Substitutions in a minibinder against a response regulatory domain-containing protein

The target was a response regulatory domain-containing protein from Alphaproteobacteria.

Target sequence: MKKPVVLVVEDDPLQMMIAGDLVEDALAPIFAQNADEAIVMLEGRDDIRIVLTDVDMPGSMDGLRLAAIVRNRWPPIQLVVVSGHMLLEHAELPERSRFFNKPYAPDKMIGALRSLVA

Starting binder sequence: MVEELEKELFSVFNKYLGEEVKDEKKLLKGFRKVLEKYMKSQGYSEEQRKDSWEEFEGNVKRHFKKSKNGKELRAGIKRFLQQLVEFVRAAQ

In silico complex, binder last:
């Protein structure tokens, strides 16, 4: 049986692969280095169950804006948002979003991801 | 250079995580030295290096916690390192 697909959006190669290794316990990771790549993949696939995105990404769009777009255009997709900034408030997240500060505890992250696809 | 990262990571891996030898402290210490060098070479800020190391360390410790035996532990960490090197290589 095919594991649920998680789109990991992260511009840092080291953090991207750490997340990938972690989520492979329960999910099938695919990767985008920025919001534009993520949107192309979302438009080209119908099997993505979770978007796990870093809000601190450089470029034309940050992860919060990406999360809002995903919630609007693909409502069933679950959102997990990661940030190194402690001041991010819950009200800034789209509905049904999970939030983690960097550095996150691996067991807590994978536990949350499993619950979202259960 | 990704070749240097690969050689140094696997040198530490082979030295401290063998079939009969499992020295978690020395393994992590060696990995930290290699990854700090890599991260500095890639322009990571001090905060980025701290966060990335803590996440890497946590993931390695997860393998120590979840693995049933030394063989499974070695295979899991080896796979993680191989994937990391492959992604870094592809991103260049």
């Amino acid at each position: 049986m095919k594991k649920p697909v998680v789109l990991v959006v992260e511009d840092d190669p080291l953090q991207m692969m750490i997340a990938g290794d972690l989520v492979e316990d329960a999910l099938a990771p695919i990767f985008a280095q920025n919001a534009d790549e993520a949107i192309v993949m979302l438009e080209g696939r119908d099997d993505i169950r979770i978007v796990l995105t870093d809000v601190d990404m450089p470029g034309s769009m940050d992860g919060l804006r990406l999360a809002a777009i995903v919630r609007n255009r693909w409502p069933p997709i679950q959102l997990v948002v990661v940030s190194g900034h402690m001041l991010l408030e819950h009200a800034e997240l789209p509905e049904r979003s999970r939030f983690f500060n960097k550095p996150y505890a691996p067991d807590k992250m994978i536990g949350a991801l499993r619950s979202l696809v259960a | 250079m990704v070749e240097e990262l690969e050689k140094e990571l696997f040198s530490v891996f082979n030295k401290y995580l063998g079939e009969e030898v499992k020295d978690e402290k020395k393994l992590l210490k060696g990995f930290r030295k290699v990854l700090e060098k890599y991260m500095k070479s890639q322009g990571y800020s001090e905060e980025q290096r701290k966060d990335s190391w803590e996440e890497f360390e946590g993931n390695v410790k997860r393998h120590f916690k979840k693995s049933k035996n030394g063989k499974e532990l070695r295979a899991g960490i080896k796979r993680f390192l191989q994937q990391l090197v492959e992604f870094v290589r592809a991103a260049q």

All structures and effects on binding were computed predictions, and none was measured.

The first mutant was E55K. Binder Glu55, on helix 3, had rested against target Ile18, Pro103 and Tyr104. With E55K in the binder, predicted affinity fell far below that of the starting design, which served as the reference. The mutant could not be placed reliably. A positive charge may have been unwelcome near target Lys102.

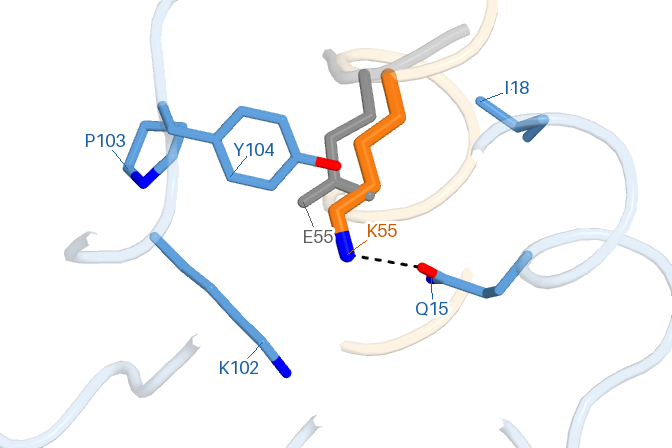
E55K, with the old side chain gray, the new one orange, and target residues including Ile18, Lys102 and Pro103 blue. In every panel, a dashed line is a polar contact in that particular model; the text counts only contacts that most of the models share.

S52D+F80M changed binder Ser52 on helix 3, which had hydrogen-bonded to target Gln15, and binder Phe80 on helix 4, which had touched target Ile18 and Asp21. Relative to the reference, the pair was predicted to bind far worse. No dependable complex emerged, and the effects of the two substitutions could not be separated.

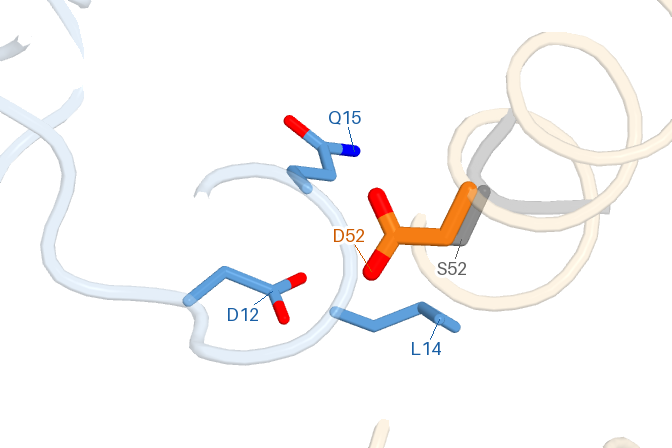
S52D overlaid on the reference pose, near target Asp12, Leu14 and Gln15.

R62H replaced a helix 3 arginine that had formed salt bridges with target Asp21 and Asp25, hydrogen-bonded to the Asp21 backbone and touched Leu22. Modelled binding trailed that of the reference. The binder's placement was uncertain, but histidine, shorter and mostly uncharged, probably suited this acidic patch less well.

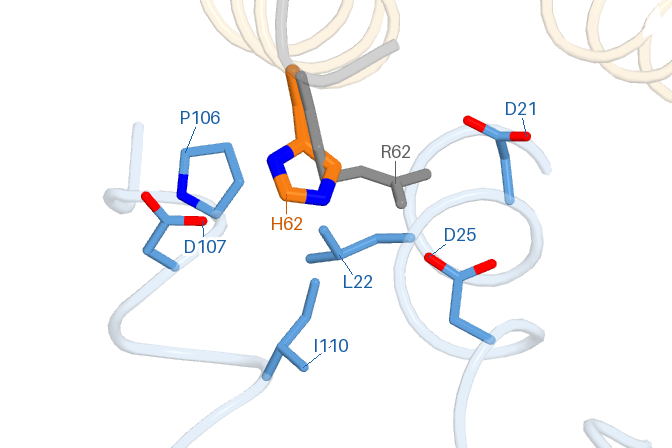
R62H beside target Asp21, Leu22, Asp25 and Asp107.

R62I+F87I altered the same arginine along with binder Phe87 on helix 4, which had covered target Pro13, Met16 and Met17. With both in place, binding was expected to decrease sharply from the reference. There was no trustworthy pose to inspect. Loss of the charge, of the broad aromatic surface, or of both could have been responsible.

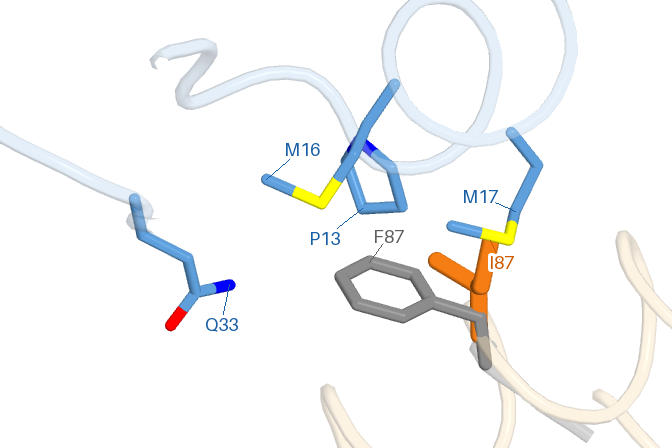
F87I overlaid on the reference pose, near target Pro13, Met16 and Met17.

L84Y changed a helix 4 leucine that had lain against target Leu14 and Met17. When tyrosine went in, predicted affinity dropped steeply. The binding geometry was unresolved. A rigid ring with a polar hydroxyl was plausibly too much for a hydrophobic space that had accommodated leucine.

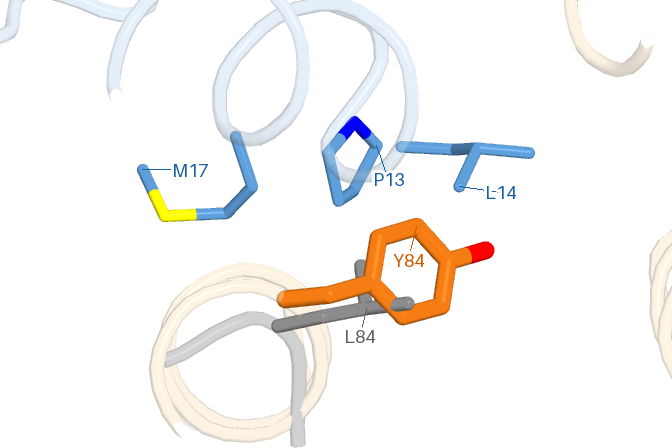
L84Y overlaid on the reference pose, near target Pro13, Leu14 and Met17.

E47D shortened a helix 3 glutamate that had only grazed target Gly84. This mutant was predicted to bind about as well as the reference and was not kept. Aspartate made no persistent contact, suggesting that the position contributed little.

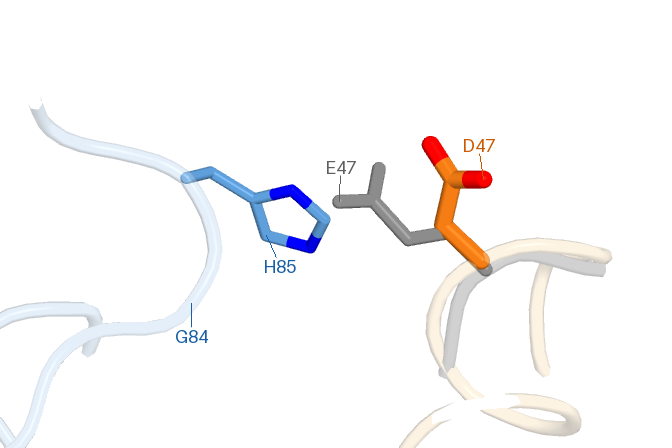
E47D near target Gly84 and His85.

F56R replaced a helix 3 phenylalanine that had leaned on target Ile18. Computed binding lagged far behind the reference. No reliable arrangement was found, probably because a charged group had entered a hydrophobic part of the interface, where shedding its water would be costly.

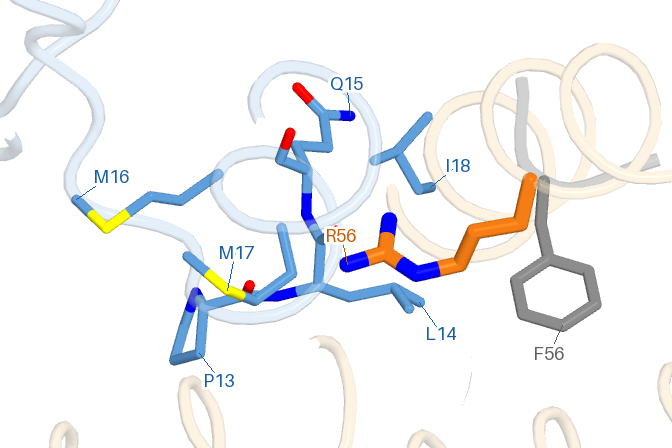
F56R overlaid on the reference pose, near target Leu14, Met17 and Ile18.

S52D+R62H changed the binder's partners for target Gln15 and for target Asp21 and Asp25, respectively. Binding was expected to decrease greatly relative to the reference. The pose was uncertain, but the loss exceeded that of R62H alone, suggesting that aspartate at binder position 52 added a penalty, perhaps by approaching target Asp12.

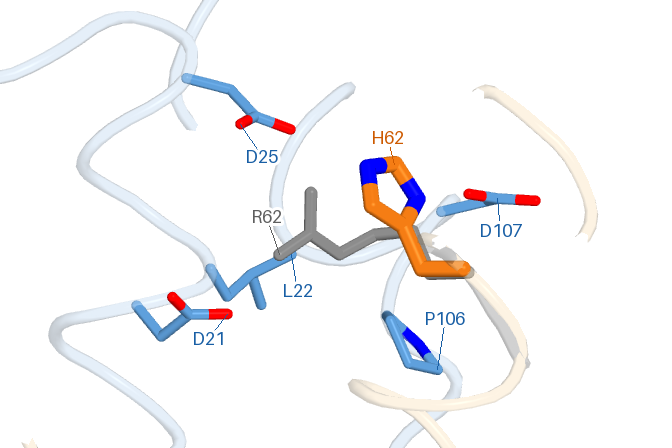
R62H from the double mutant, overlaid on the reference pose near target Asp21, Leu22 and Asp25.

M39I+Q83G changed binder Met39 on helix 2, which had touched target Leu14, and binder Gln83 on helix 4, which had brushed target Met17, Asp21 and Glu24. With the pair introduced, predicted affinity fell a long way. The complex was poorly defined. Isoleucine might have lacked methionine's reach, or glycine might have loosened its helix, but neither was tested alone.

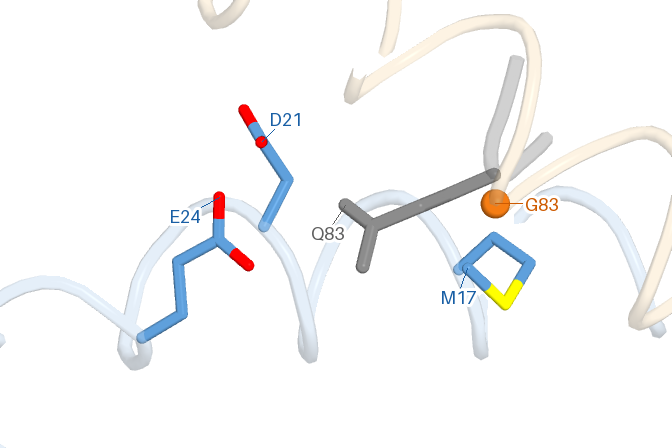
Q83G near target Met17, Asp21 and Glu24.

F80H exchanged the helix 4 ring that had contacted target Ile18 and Asp21. Against the reference, the mutant was predicted to bind much worse. It settled into no clear position. The likely reason was that histidine was too polar for this site.

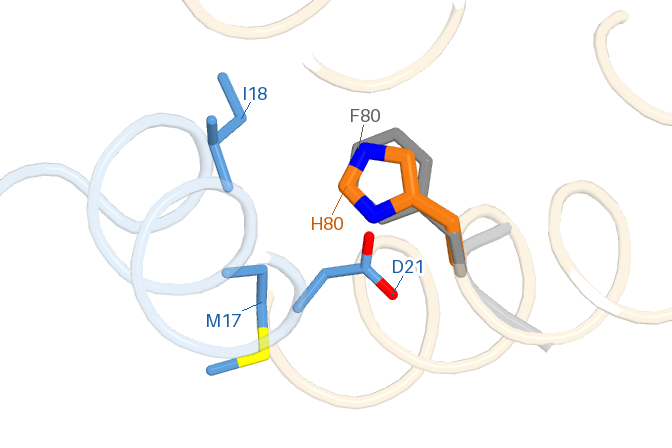
F80H overlaid on the reference pose, near target Met17, Ile18 and Asp21.

Q83D returned to the helix 4 glutamine that had lightly touched target Met17, Asp21 and Glu24. Modelled binding fell far short of the reference. New contacts could not be read reliably. Repulsion from the target's acids was a plausible cause, as was aspartate's weak tendency to form helices.

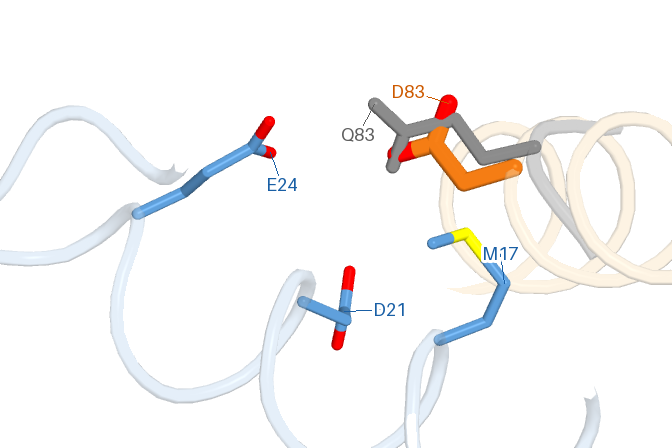
Q83D overlaid on the reference pose, near target Met17, Asp21 and Glu24.

Y44L+E55Q changed binder Tyr44, a loop residue that had rested on and hydrogen-bonded to target Asp12, and binder Glu55, which had met target Ile18, Pro103 and Tyr104. Binding was expected to increase, and this mutant became the reference. Binder Leu44 had no lasting contact, while Gln55 hydrogen-bonded to target Gln15 and stayed against Ile18 and Pro103.

The rest of helix 3 adjusted. Binder Asp51 reached target Pro103, binder Phe56 moved from target Ile18 to Met17, and binder Asn59 gained a hydrogen bond to the target Ile18 backbone. Binder Arg62 lost its salt bridge and hydrogen bond to target Asp21. Removing a charge from a largely nonpolar site could have explained the gain, although this pair alone could not establish that.

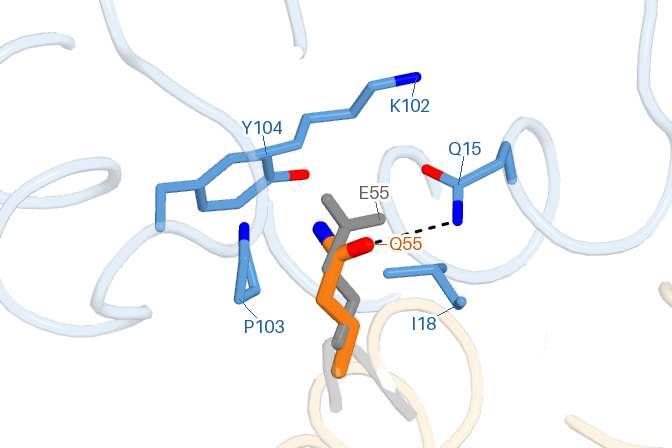
E55Q among target Gln15, Ile18, Pro103 and Tyr104.

A91L enlarged an alanine at the end of helix 4 that had only skimmed target Pro13 and Gln33. With leucine there, predicted affinity dropped far below the new reference. The binder could not be positioned with confidence. Crowding was possible, but alanine's faint contacts did not explain so large a loss.

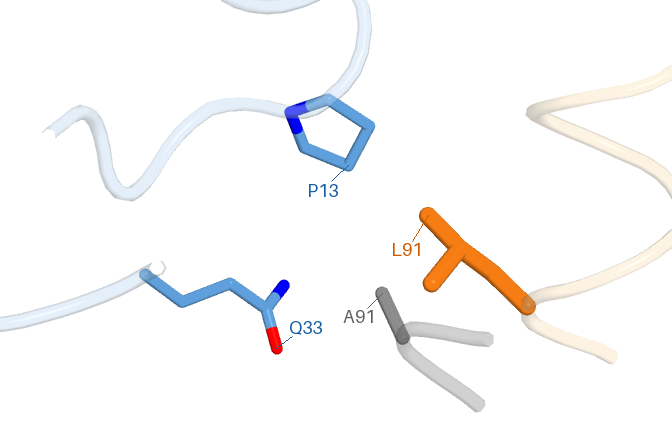
A91L near target Pro13 and Gln33.

V88W replaced a helix 4 valine that had sat against target Pro13. Relative to the reference, it was predicted to bind far worse. Tryptophan still touched Pro13, binder Gln55 switched its hydrogen bond from target Gln15 to Tyr104, and binder Phe56 regained target Ile18. These contacts did not account for the loss, though the bulky ring may have disturbed how the helix was seated.

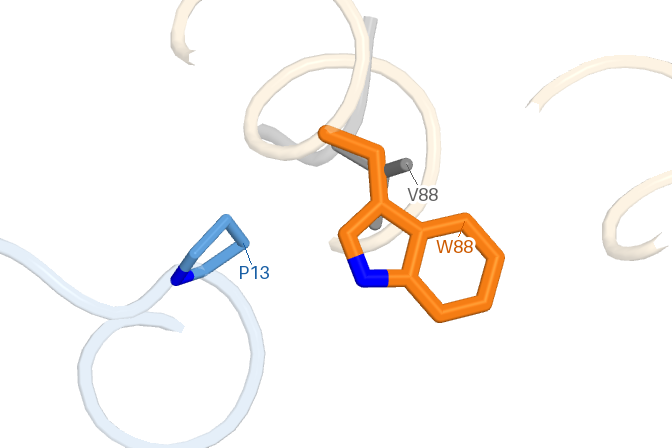
V88W beside target Pro13.

E54Q neutralized a helix 3 glutamate that had touched target Pro103. Computed binding resembled that of the reference, which was retained. Glutamine kept the contact, and binder Gln55 additionally met target Tyr104. Charge at position 54 appeared to matter little.

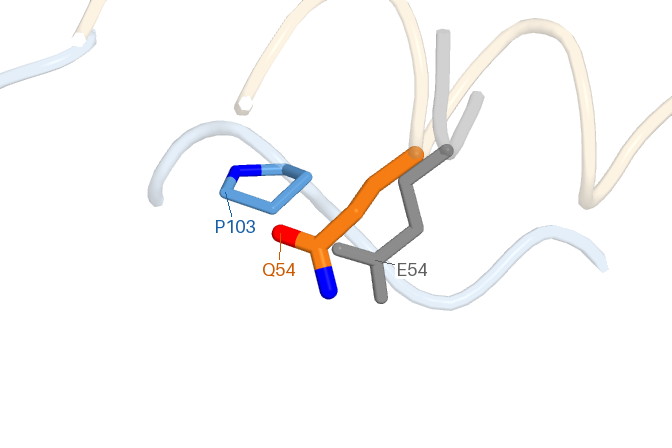
E54Q beside target Pro103.

L44Y put the starting tyrosine back in the binder loop, where leucine had made no persistent contact. Binding was expected to increase over the reference, and the substitution was carried forward. Tyr44 hydrogen-bonded to target Asp12 and lay against Asp12 and Leu14, probably because it had a reach and a hydroxyl that leucine lacked. Binder Gln55 lost its hydrogen bond to target Gln15. The new reference differed from the start only by E55Q, so that substitution was favorable by itself in the predictions, even without the bond.

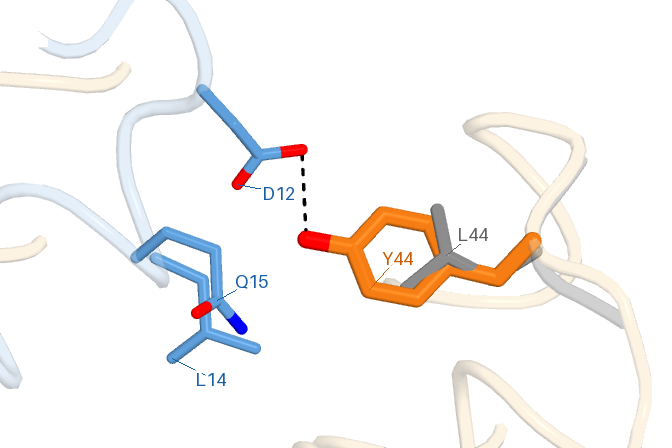
L44Y near target Asp12, Leu14 and Gln15.

F80M was next tried alone, changing a helix 4 phenylalanine that now touched target Met17 and Asp21. With methionine in the binder, predicted affinity rose, and the mutant became the reference. Met80 kept both contacts, and binder Phe56 regained target Ile18 while binder Asn59 stopped packing against it. A flexible nonpolar chain may have let its neighbors settle more closely. This also pointed to S52D as the problem in S52D+F80M, although that mutant had still carried Glu55.

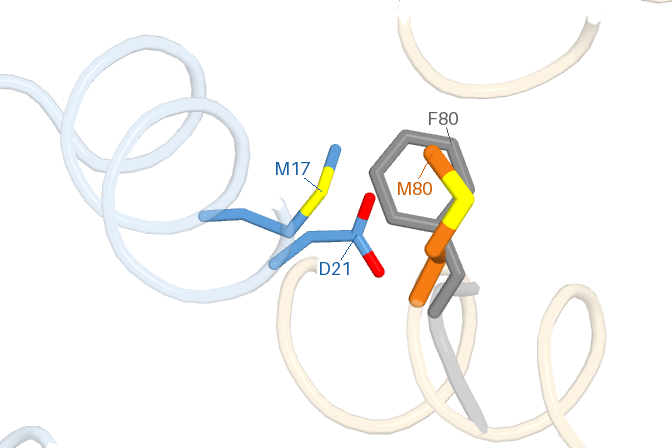
F80M beside target Met17 and Asp21.

D51E+Q55I changed two helix 3 residues: Asp51, which had touched target Pro103, and Gln55, which had touched target Ile18, Lys102 and Pro103. The pair was predicted to bind worse than the reference and was dropped. Binder Ile55 kept those contacts and added target Tyr104, while binder Glu51 met target Lys102 but came close to target Asp56. Repulsion between the acids was a possible cause, though a cost from isoleucine could not be excluded.

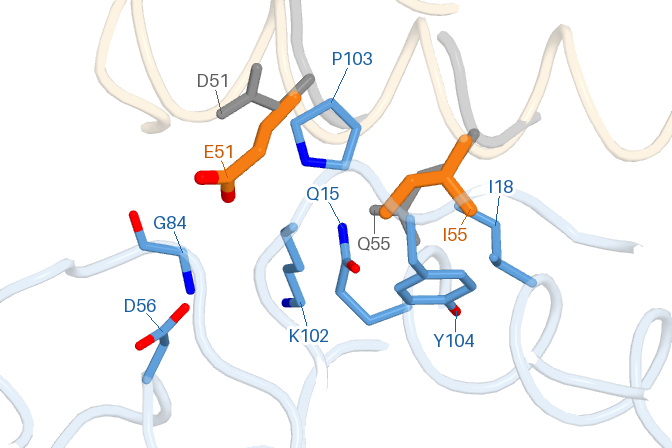
D51E+Q55I among target Ile18, Asp56, Lys102, Pro103 and Tyr104.

The best design overall was the starting binder with E55Q+F80M. It was predicted to bind far better than the start, and its interface was modelled with confidence.

Final binder sequence: MVEELEKELFSVFNKYLGEEVKDEKKLLKGFRKVLEKYMKSQGYSEEQRKDSWEQFEGNVKRHFKKSKNGKELRAGIKRMLQQLVEFVRAAQ

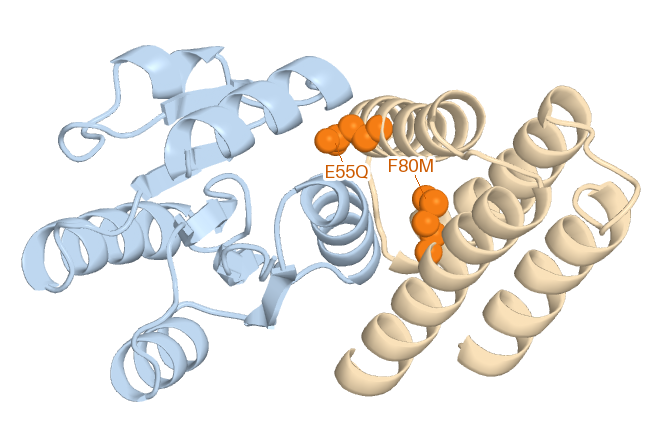
The final complex, with the target pale blue, the binder pale orange, and the side chains changed by E55Q+F80M as orange spheres.

The predictions favored a binder that covered the target's hydrophobic helix face, from Pro13 to Ile18, with nonpolar side chains: Met39, Phe56, Met80, Leu84, Phe87 and Val88. At binder position 80, methionine was preferred to phenylalanine, and histidine fared badly. At position 55, between target Ile18 and Pro103, neutral glutamine was preferred to glutamate or lysine.

Around this core, the favored design paired binder Tyr44 with target Asp12, binder Ser52 with target Gln15, and binder Asn59 and His63 with target Asp21. Long basic side chains met the remaining acids, with binder Arg62 bridging to target Asp25 and Asp107, and binder Arg79 to target Glu24. Of these polar positions, only 44 and 62 were tested singly. Binder positions 47 and 54 tolerated conservative changes.

The predictions argued against arginine at binder position 56, aspartate at 83 and probably at 52, and bulkier side chains at 84, 88 and 91, even where the original residue had made only faint contact.